Editing a minibinder against a Bacteroidota four helix bundle protein

Our target was a four helix bundle protein, or possibly one domain of it, from an unclassified Bacteroidota.

Target sequence: MSELRPRTKRFAVAIFRFCDALPEGPSVRVIRRQLMRSASSIGANYRAACHARSRAEFLSKMSVAEEEADETEYWLELLDELDHAPEVPLSKLRDEAHQITSMIIASIKTARKEQ

Starting binder: VSEEEEEAERRSRRYRRIYRRAAKRGDLDNEEFAVLLILALKYYRKLRRKLGKGSKEAREFKEVAREMRERFRKRDPDSPYFKEADKFFDKVMR

Predicted structure:
């Protein structure tokens, strides 16, 4: 749980730096905007979940974080398909997005089992 | 076990959700919205090519693209960006 708070923040910073280095172009501009929004929203919703006052609020915030992590994976996949980004930084970010998504899903499953 | 069918349906729901949410946020200007719609149309064309025009997945995503175009039309039908995206929409749908 506590590992995800700093990890999602570091991920958002890495996404912002990656996006700042992307080439210009209409498709890149749209994807960059969406990617920066979704990636930063992961950590914001995770932090809100950490301050939840009920199990239902926790699950609600974590579900939003999961959706934003999945959307982040999608935009990174799209950049790869369009060949708009350097392969190595993109591959590292895709791996991290997938790991964060998996950790969020596991946290949700654990919270649902705790009554 | 029709695992391939379940994965295709899951992926289709995922992409429909992503494009619908992006279109509804209201944080895109006309050029950005046009690009988003064009991206959705390219995905629809790929999906149609792979699964067939009559497939559930292609029909459902066609509806997402149609919804996005109508939202854009209501927002600014005279925009050159809308007119360009609308031309591509018509080309893809033929």
């Amino acid at each position: 749980m506590s590992e995800l708070r700093p990890r999602t923040k570091r991920f958002a910073v890495a996404i912002f730096r990656f996006c700042d280095a992307l080439p210009e172009g209409p498709s890149v501009r749209v994807i960059r905007r969406q990617l920066m929004r979704s990636a930063s929203s992961i950590g914001a919703n995770y932090r809100a979940a950490c301050h939840a006052r009920s199990r239902a609020e926790f699950l609600s915030k974590m579900s939003v974080a999961e959706e934003e992590a999945d959307e982040t994976e999608y935009w990174l996949e799209l950049l790869d398909e369009l060949d708009h980004a350097p392969e190595v930084p993109l591959s590292k970010l895709r791996d991290e997005a997938h790991q964060i998504t998996s950790m969020i899903i596991a946290s949700i499953k654990t919270a649902r089992k705790e009554q | 076990v029709s695992e391939e069918e379940e994965e295709a349906e899951r992926r289709s729901r995922r992409y429909r959700r992503i494009y619908r949410r992006a279109a509804k946020r209201g944080d895109l200007d006309n050029e950005e919205f046009a690009v988003l719609l064009i991206l959705a149309l390219k995905y629809y064309r790929k999906l149609r090519r792979k699964l067939g025009k009559g497939s559930k997945e292609a029909r459902e995503f066609k509806e997402v693209a149609r919804e996005m175009r109508e939202r854009f039309r209501k927002r600014d039908p005279d925009s050159p960006y809308f007119k360009e995206a609308d031309k591509f929409f018509d080309k893809v749908m033929r």

Every structure and every effect of an edit described here was computed, not measured.

We began with the binder edits Y19I, L28T and L36W, and the variant was predicted to bind far worse. In the starting design, our incumbent, Y19 had hydrogen-bonded to and rested against target Y74, while L28 and L36 only grazed the target. The variant had no reliable placement, and we could not separate the three edits.

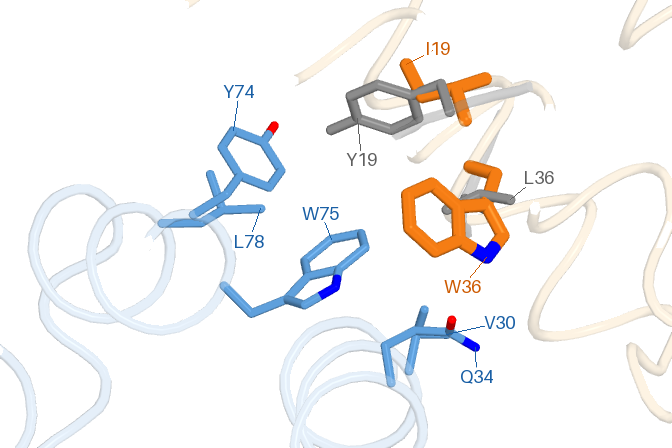
Binder edits L36W and Y19I laid onto the earlier pose near target V30, Y74 and W75, with old side chains gray, new ones orange and target residues blue. Throughout, dashed lines are the polar contacts of just the one model drawn; the description keeps to bonds found in a majority of the models.

Next came L28V, which we classed as reducing predicted affinity. This loop leucine had brushed target R33 and Q34, and valine reached only Q34. Nearby, binder E32 and L36 gained packing, but V35 lost its contacts with target P26 and S27. Perhaps a side chain branching so close to the backbone disturbed the loop and the helix following it.

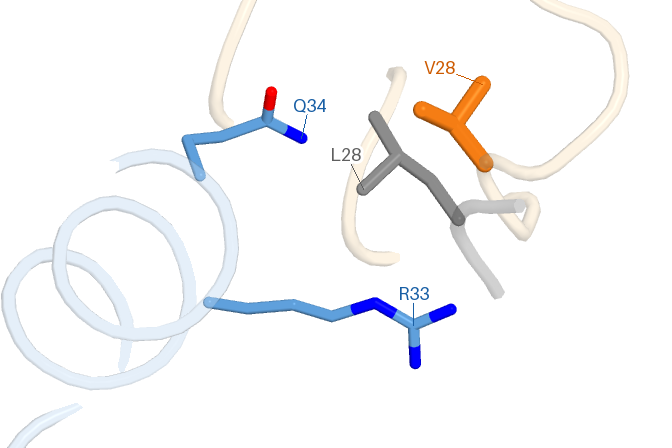
Binder edit L28V beside target R33 and Q34.

Taken together, Y15F and E32I appeared to disfavor binding strongly in the model. Binder Y15 had leaned on target Y74, and E32 had lain against target V30 while forming a salt bridge with R33. Phenylalanine kept the ring, but isoleucine could not pair with arginine. That was a plausible cause, though with no trustworthy pose it remained a guess.

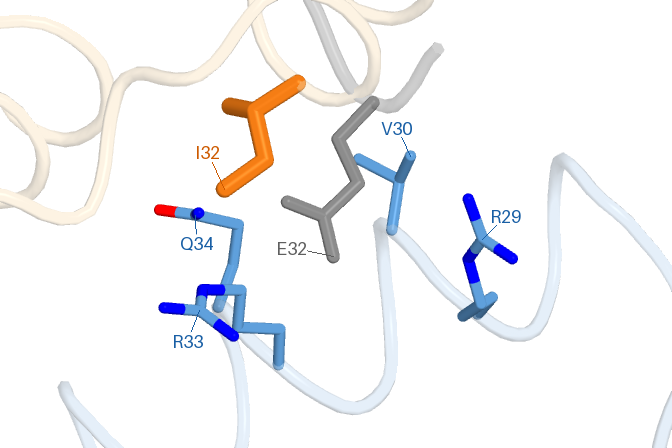
Binder edit E32I laid onto the earlier pose among target R29, V30, R33 and Q34.

We tried R17Y with L28T, and predicted binding dropped. The tyrosine packed against target E67 and hydrogen-bonded to it, where arginine had only skimmed E67 and D70. The threonine kept no stable target contact. Although other binder residues also gained contacts, including a salt bridge from R11 to target E77, those additions did not make a better design.

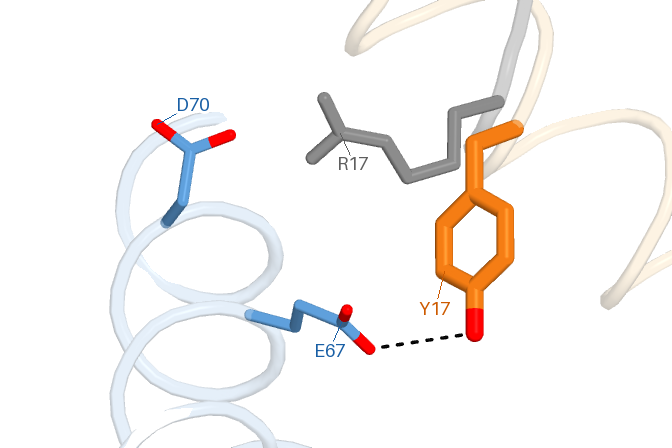
Binder edit R17Y beside target E67 and D70.

With L36S, predicted affinity worsened sharply. The leucine had made only glancing contact with target V30 and W75, yet with serine there the binder could not be placed with confidence. A small polar residue probably served this greasy patch poorly, or gave less support to the binder's own fold.

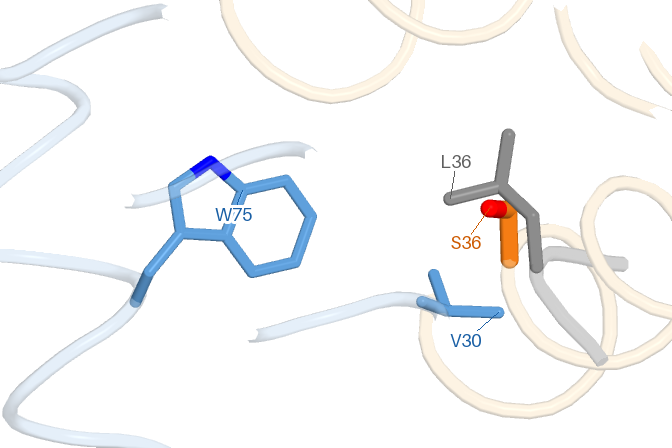
Binder edit L36S beside target V30 and W75.

For L28K, E32R and L39I, the computed verdict was strongly detrimental. Binder L39 had packed against target L78, and E32 had paired with target R33. No dependable pose emerged. Putting two positive side chains near the target's arginines could well have caused repulsion, but no edit was isolated.

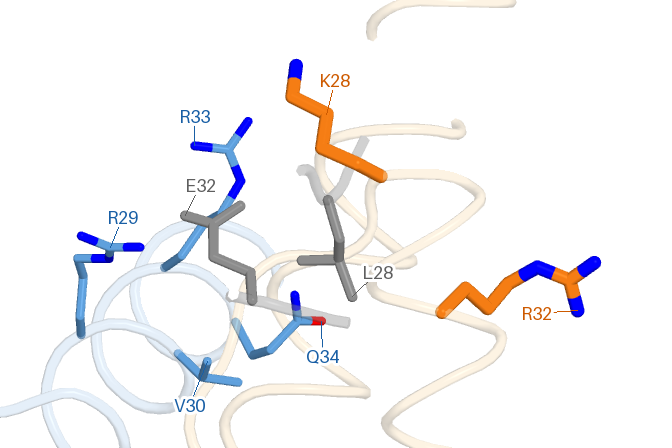
Binder edits E32R and L28K laid onto the earlier pose near target R29, V30, R33 and Q34.

The Y19M variant was predicted to bind worse, and its placement was uncertain too. Methionine offered neither the ring nor the hydroxyl of the tyrosine that had met target Y74. The earlier isoleucine also lacked both, so I would infer that hydrophobicity alone was not enough here.

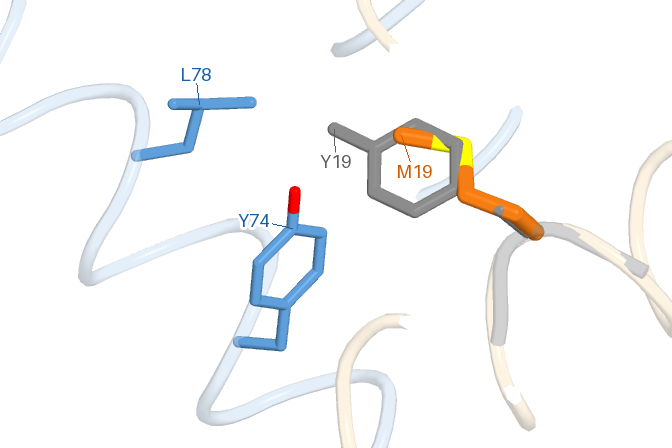
Binder edit Y19M near target Y74 and L78.

We classed E32V as greatly reducing predicted affinity. Again there was no credible pose, and this time position 32 had changed alone. Valine, isoleucine and arginine all removed the negative charge facing target R33, suggesting that this salt bridge helped to anchor the binder.

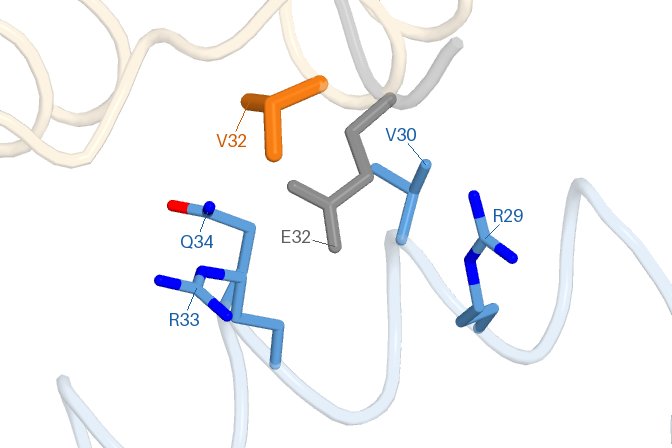
Binder edit E32V laid onto the earlier pose among target R29, V30, R33 and Q34.

On its own, A22V appeared to favor binding in the model. The alanine, on the binder's first helix, had hardly reached target Q34. Valine packed against target W75, while binder I18 gave up its contact with that ring. The extra bulk may have filled the space more snugly. This variant became the incumbent.

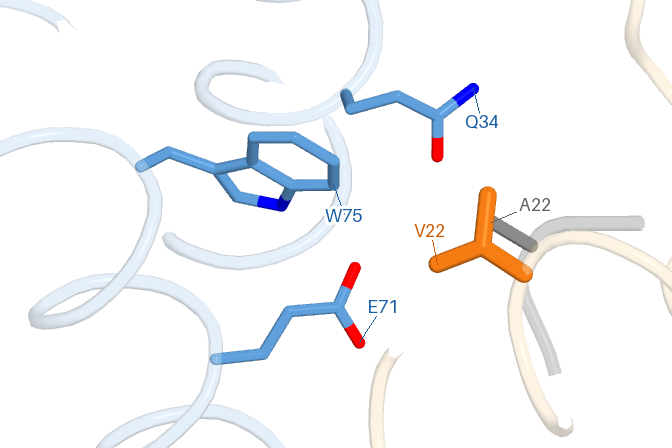
Binder edit A22V among target Q34, E71 and W75.

We then tried R21E, and modelled binding fell. The arginine had formed a salt bridge with target E71, whereas glutamate held no lasting contact. Binder V22 picked up target Q34, but an acid facing this acidic stretch was probably the greater influence.

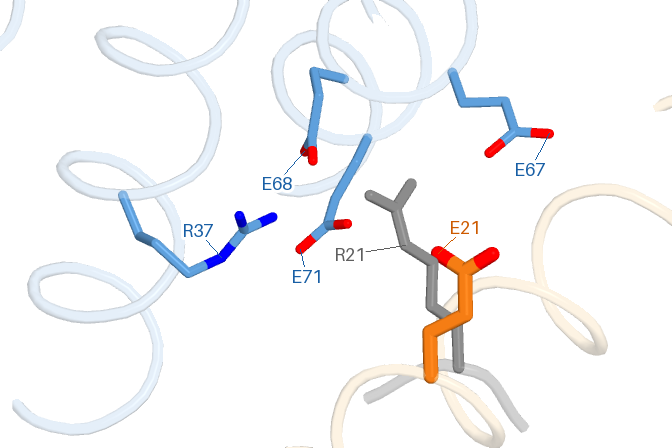
Binder edit R21E near target R37, E67, E68 and E71.

With L28N, predicted affinity was roughly maintained. In the incumbent, the leucine had packed against target Q34, and asparagine instead hydrogen-bonded to R33 and Q34. Binder R21 and D27 gained contacts, while V35 lost target P26. These changes seemed to balance out, and we kept the leucine.

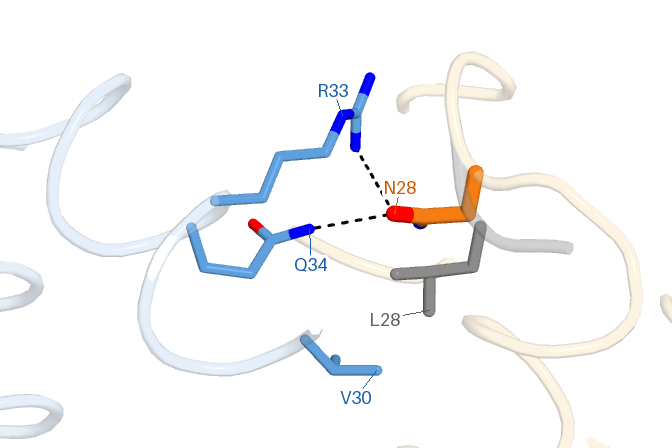
Binder edit L28N beside target V30, R33 and Q34.

For V35I with L36I, the computed verdict was beneficial. On the binder's second helix, I35 covered target P26, S27 and V30, just as valine had. Position 36, which by then rested on target W75, added V30. The pair likely fitted this largely nonpolar surface more closely, although neither edit could claim the credit alone. Both entered the incumbent.

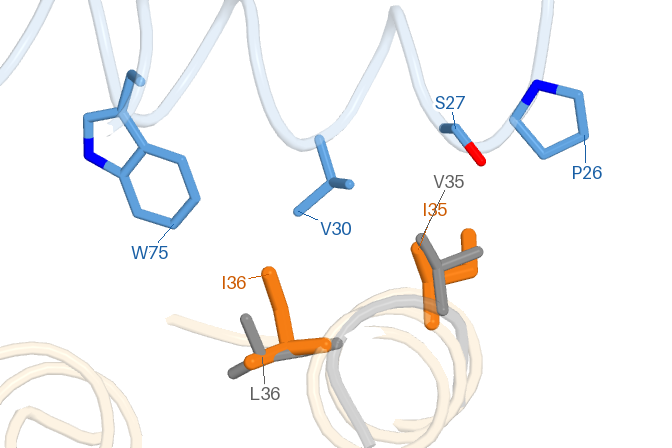
Binder edits V35I and L36I beside target P26, S27, V30 and W75.

The variant carrying Y15F, R25Q and L39Y was predicted to bind far worse. Binder F15 stayed against target Y74 but lost the hydrogen bond that tyrosine had been making to E77. Q25 kept a hydrogen bond to target Q34 and removed a like-charge pairing with R37, but gave up both the packing on R37 and the salt bridge to E71. Y39 reached target L78 and L82 and hydrogen-bonded to S27, and binder R17 gained salt bridges. The losses may have outweighed these gains, but we could not apportion the effect.

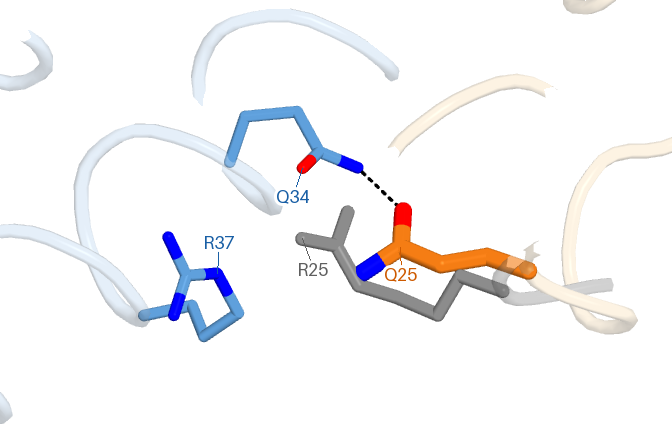
Binder edit R25Q near target Q34 and R37, with the old binder laid onto the new pose.

We classed L39F as enhancing predicted affinity. The incumbent's leucine had only just reached target L78 and L82, while phenylalanine settled against both and against I31. A larger, wholly nonpolar ring seemed to suit this hydrophobic cluster. Tyrosine had reached the two leucines as well, but its accompanying edits prevented a fair comparison. We carried F39 forward.

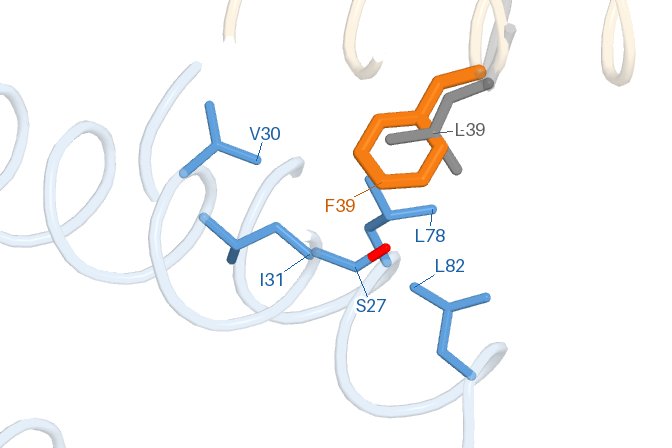
Binder edit L39F among target S27, V30, I31, L78 and L82.

Together, D29T and M68L appeared to disfavor binding in the model. Neither position, one in the binder's loop and one on its third helix, touched the target consistently before or after. Binder I36 lost target W75 and F39 gained S27, but the contacts offered no clear explanation.

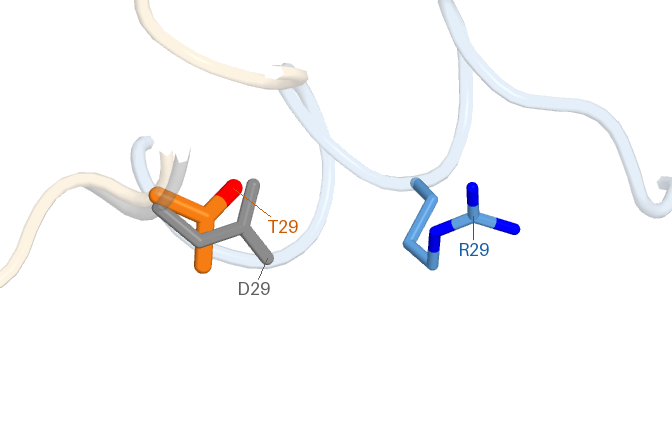
Binder edit D29T near target R29.

We tried L28A, and predicted binding held about steady. Leucine had lightly touched target V30, R33 and Q34, and alanine just brushed R33. Binder E32 and I36 gained contacts with target Q34, while V22 and I36 lost W75 and F39 lost L82. Position 28 apparently needed little bulk, so the earlier setback with valine may have reflected its branching. The incumbent stayed.

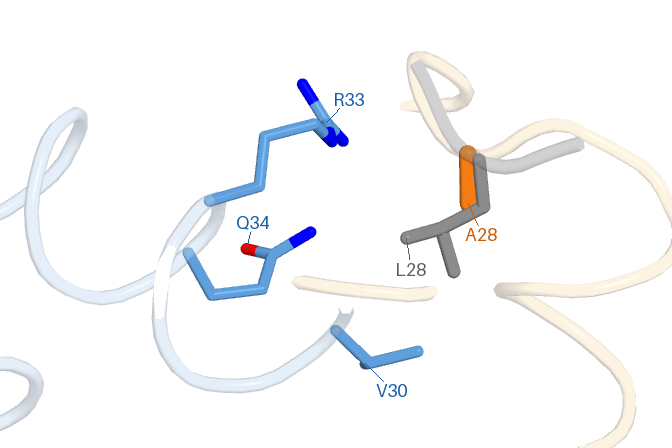
Binder edit L28A beside target V30, R33 and Q34.

With R16A, K62A and A65L, predicted affinity improved. None of these binder positions had a persistent target contact in either form, so the interface did not explain the result. Removing two positive charges or stabilizing the binder's helices might have helped. All three edits were kept.

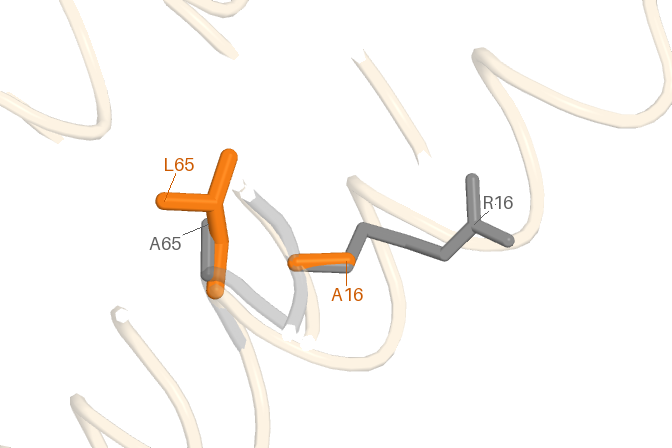
Binder edits R16A and A65L, with no target residue close enough to be drawn.

That incumbent was the best design overall, combining R16A, A22V, V35I, L36I, L39F, K62A and A65L. Its interface was modelled with confidence, and it was predicted to bind far better than the start.

Final binder: VSEEEEEAERRSRRYARIYRRVAKRGDLDNEEFAIILIFALKYYRKLRRKLGKGSKEAREFAEVLREMRERFRKRDPDSPYFKEADKFFDKVMR

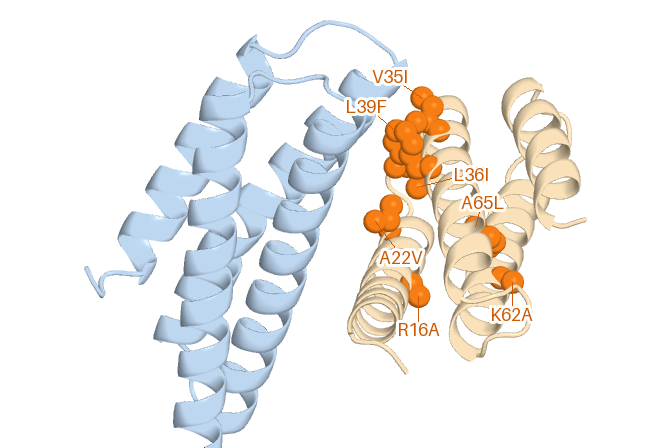
The whole final complex, with the target pale blue, the binder pale orange and side chains that differ from the start as orange spheres.

So what did this target want? The predictions favored well-fitted nonpolar side chains on the binder's second helix: isoleucines at 35 and 36 over target P26, V30 and W75, and phenylalanine at 39 against target I31, L78 and L82. On the first helix, they favored valine over alanine at 22, although its contact with W75 did not persist in the final model. Binder Y15, I18 and Y19 surrounded target Y74, with the two tyrosines hydrogen-bonding to target E77 and Y74 respectively.

Around that packing, the predictions favored complementary charges. Binder R14, R21 and R25 faced target E67, D70, E71 and E77, while binder D29, E31 and E32 faced target R29 and R33. Of these charges, R21 and especially E32 had the support of single edits.

The predictions argued against removing the acid at binder position 32, reversing the charge at 21, putting serine at 36 or trading Y19 for a nonaromatic residue. Position 28 tolerated asparagine and alanine, but valine, and possibly threonine, looked best avoided.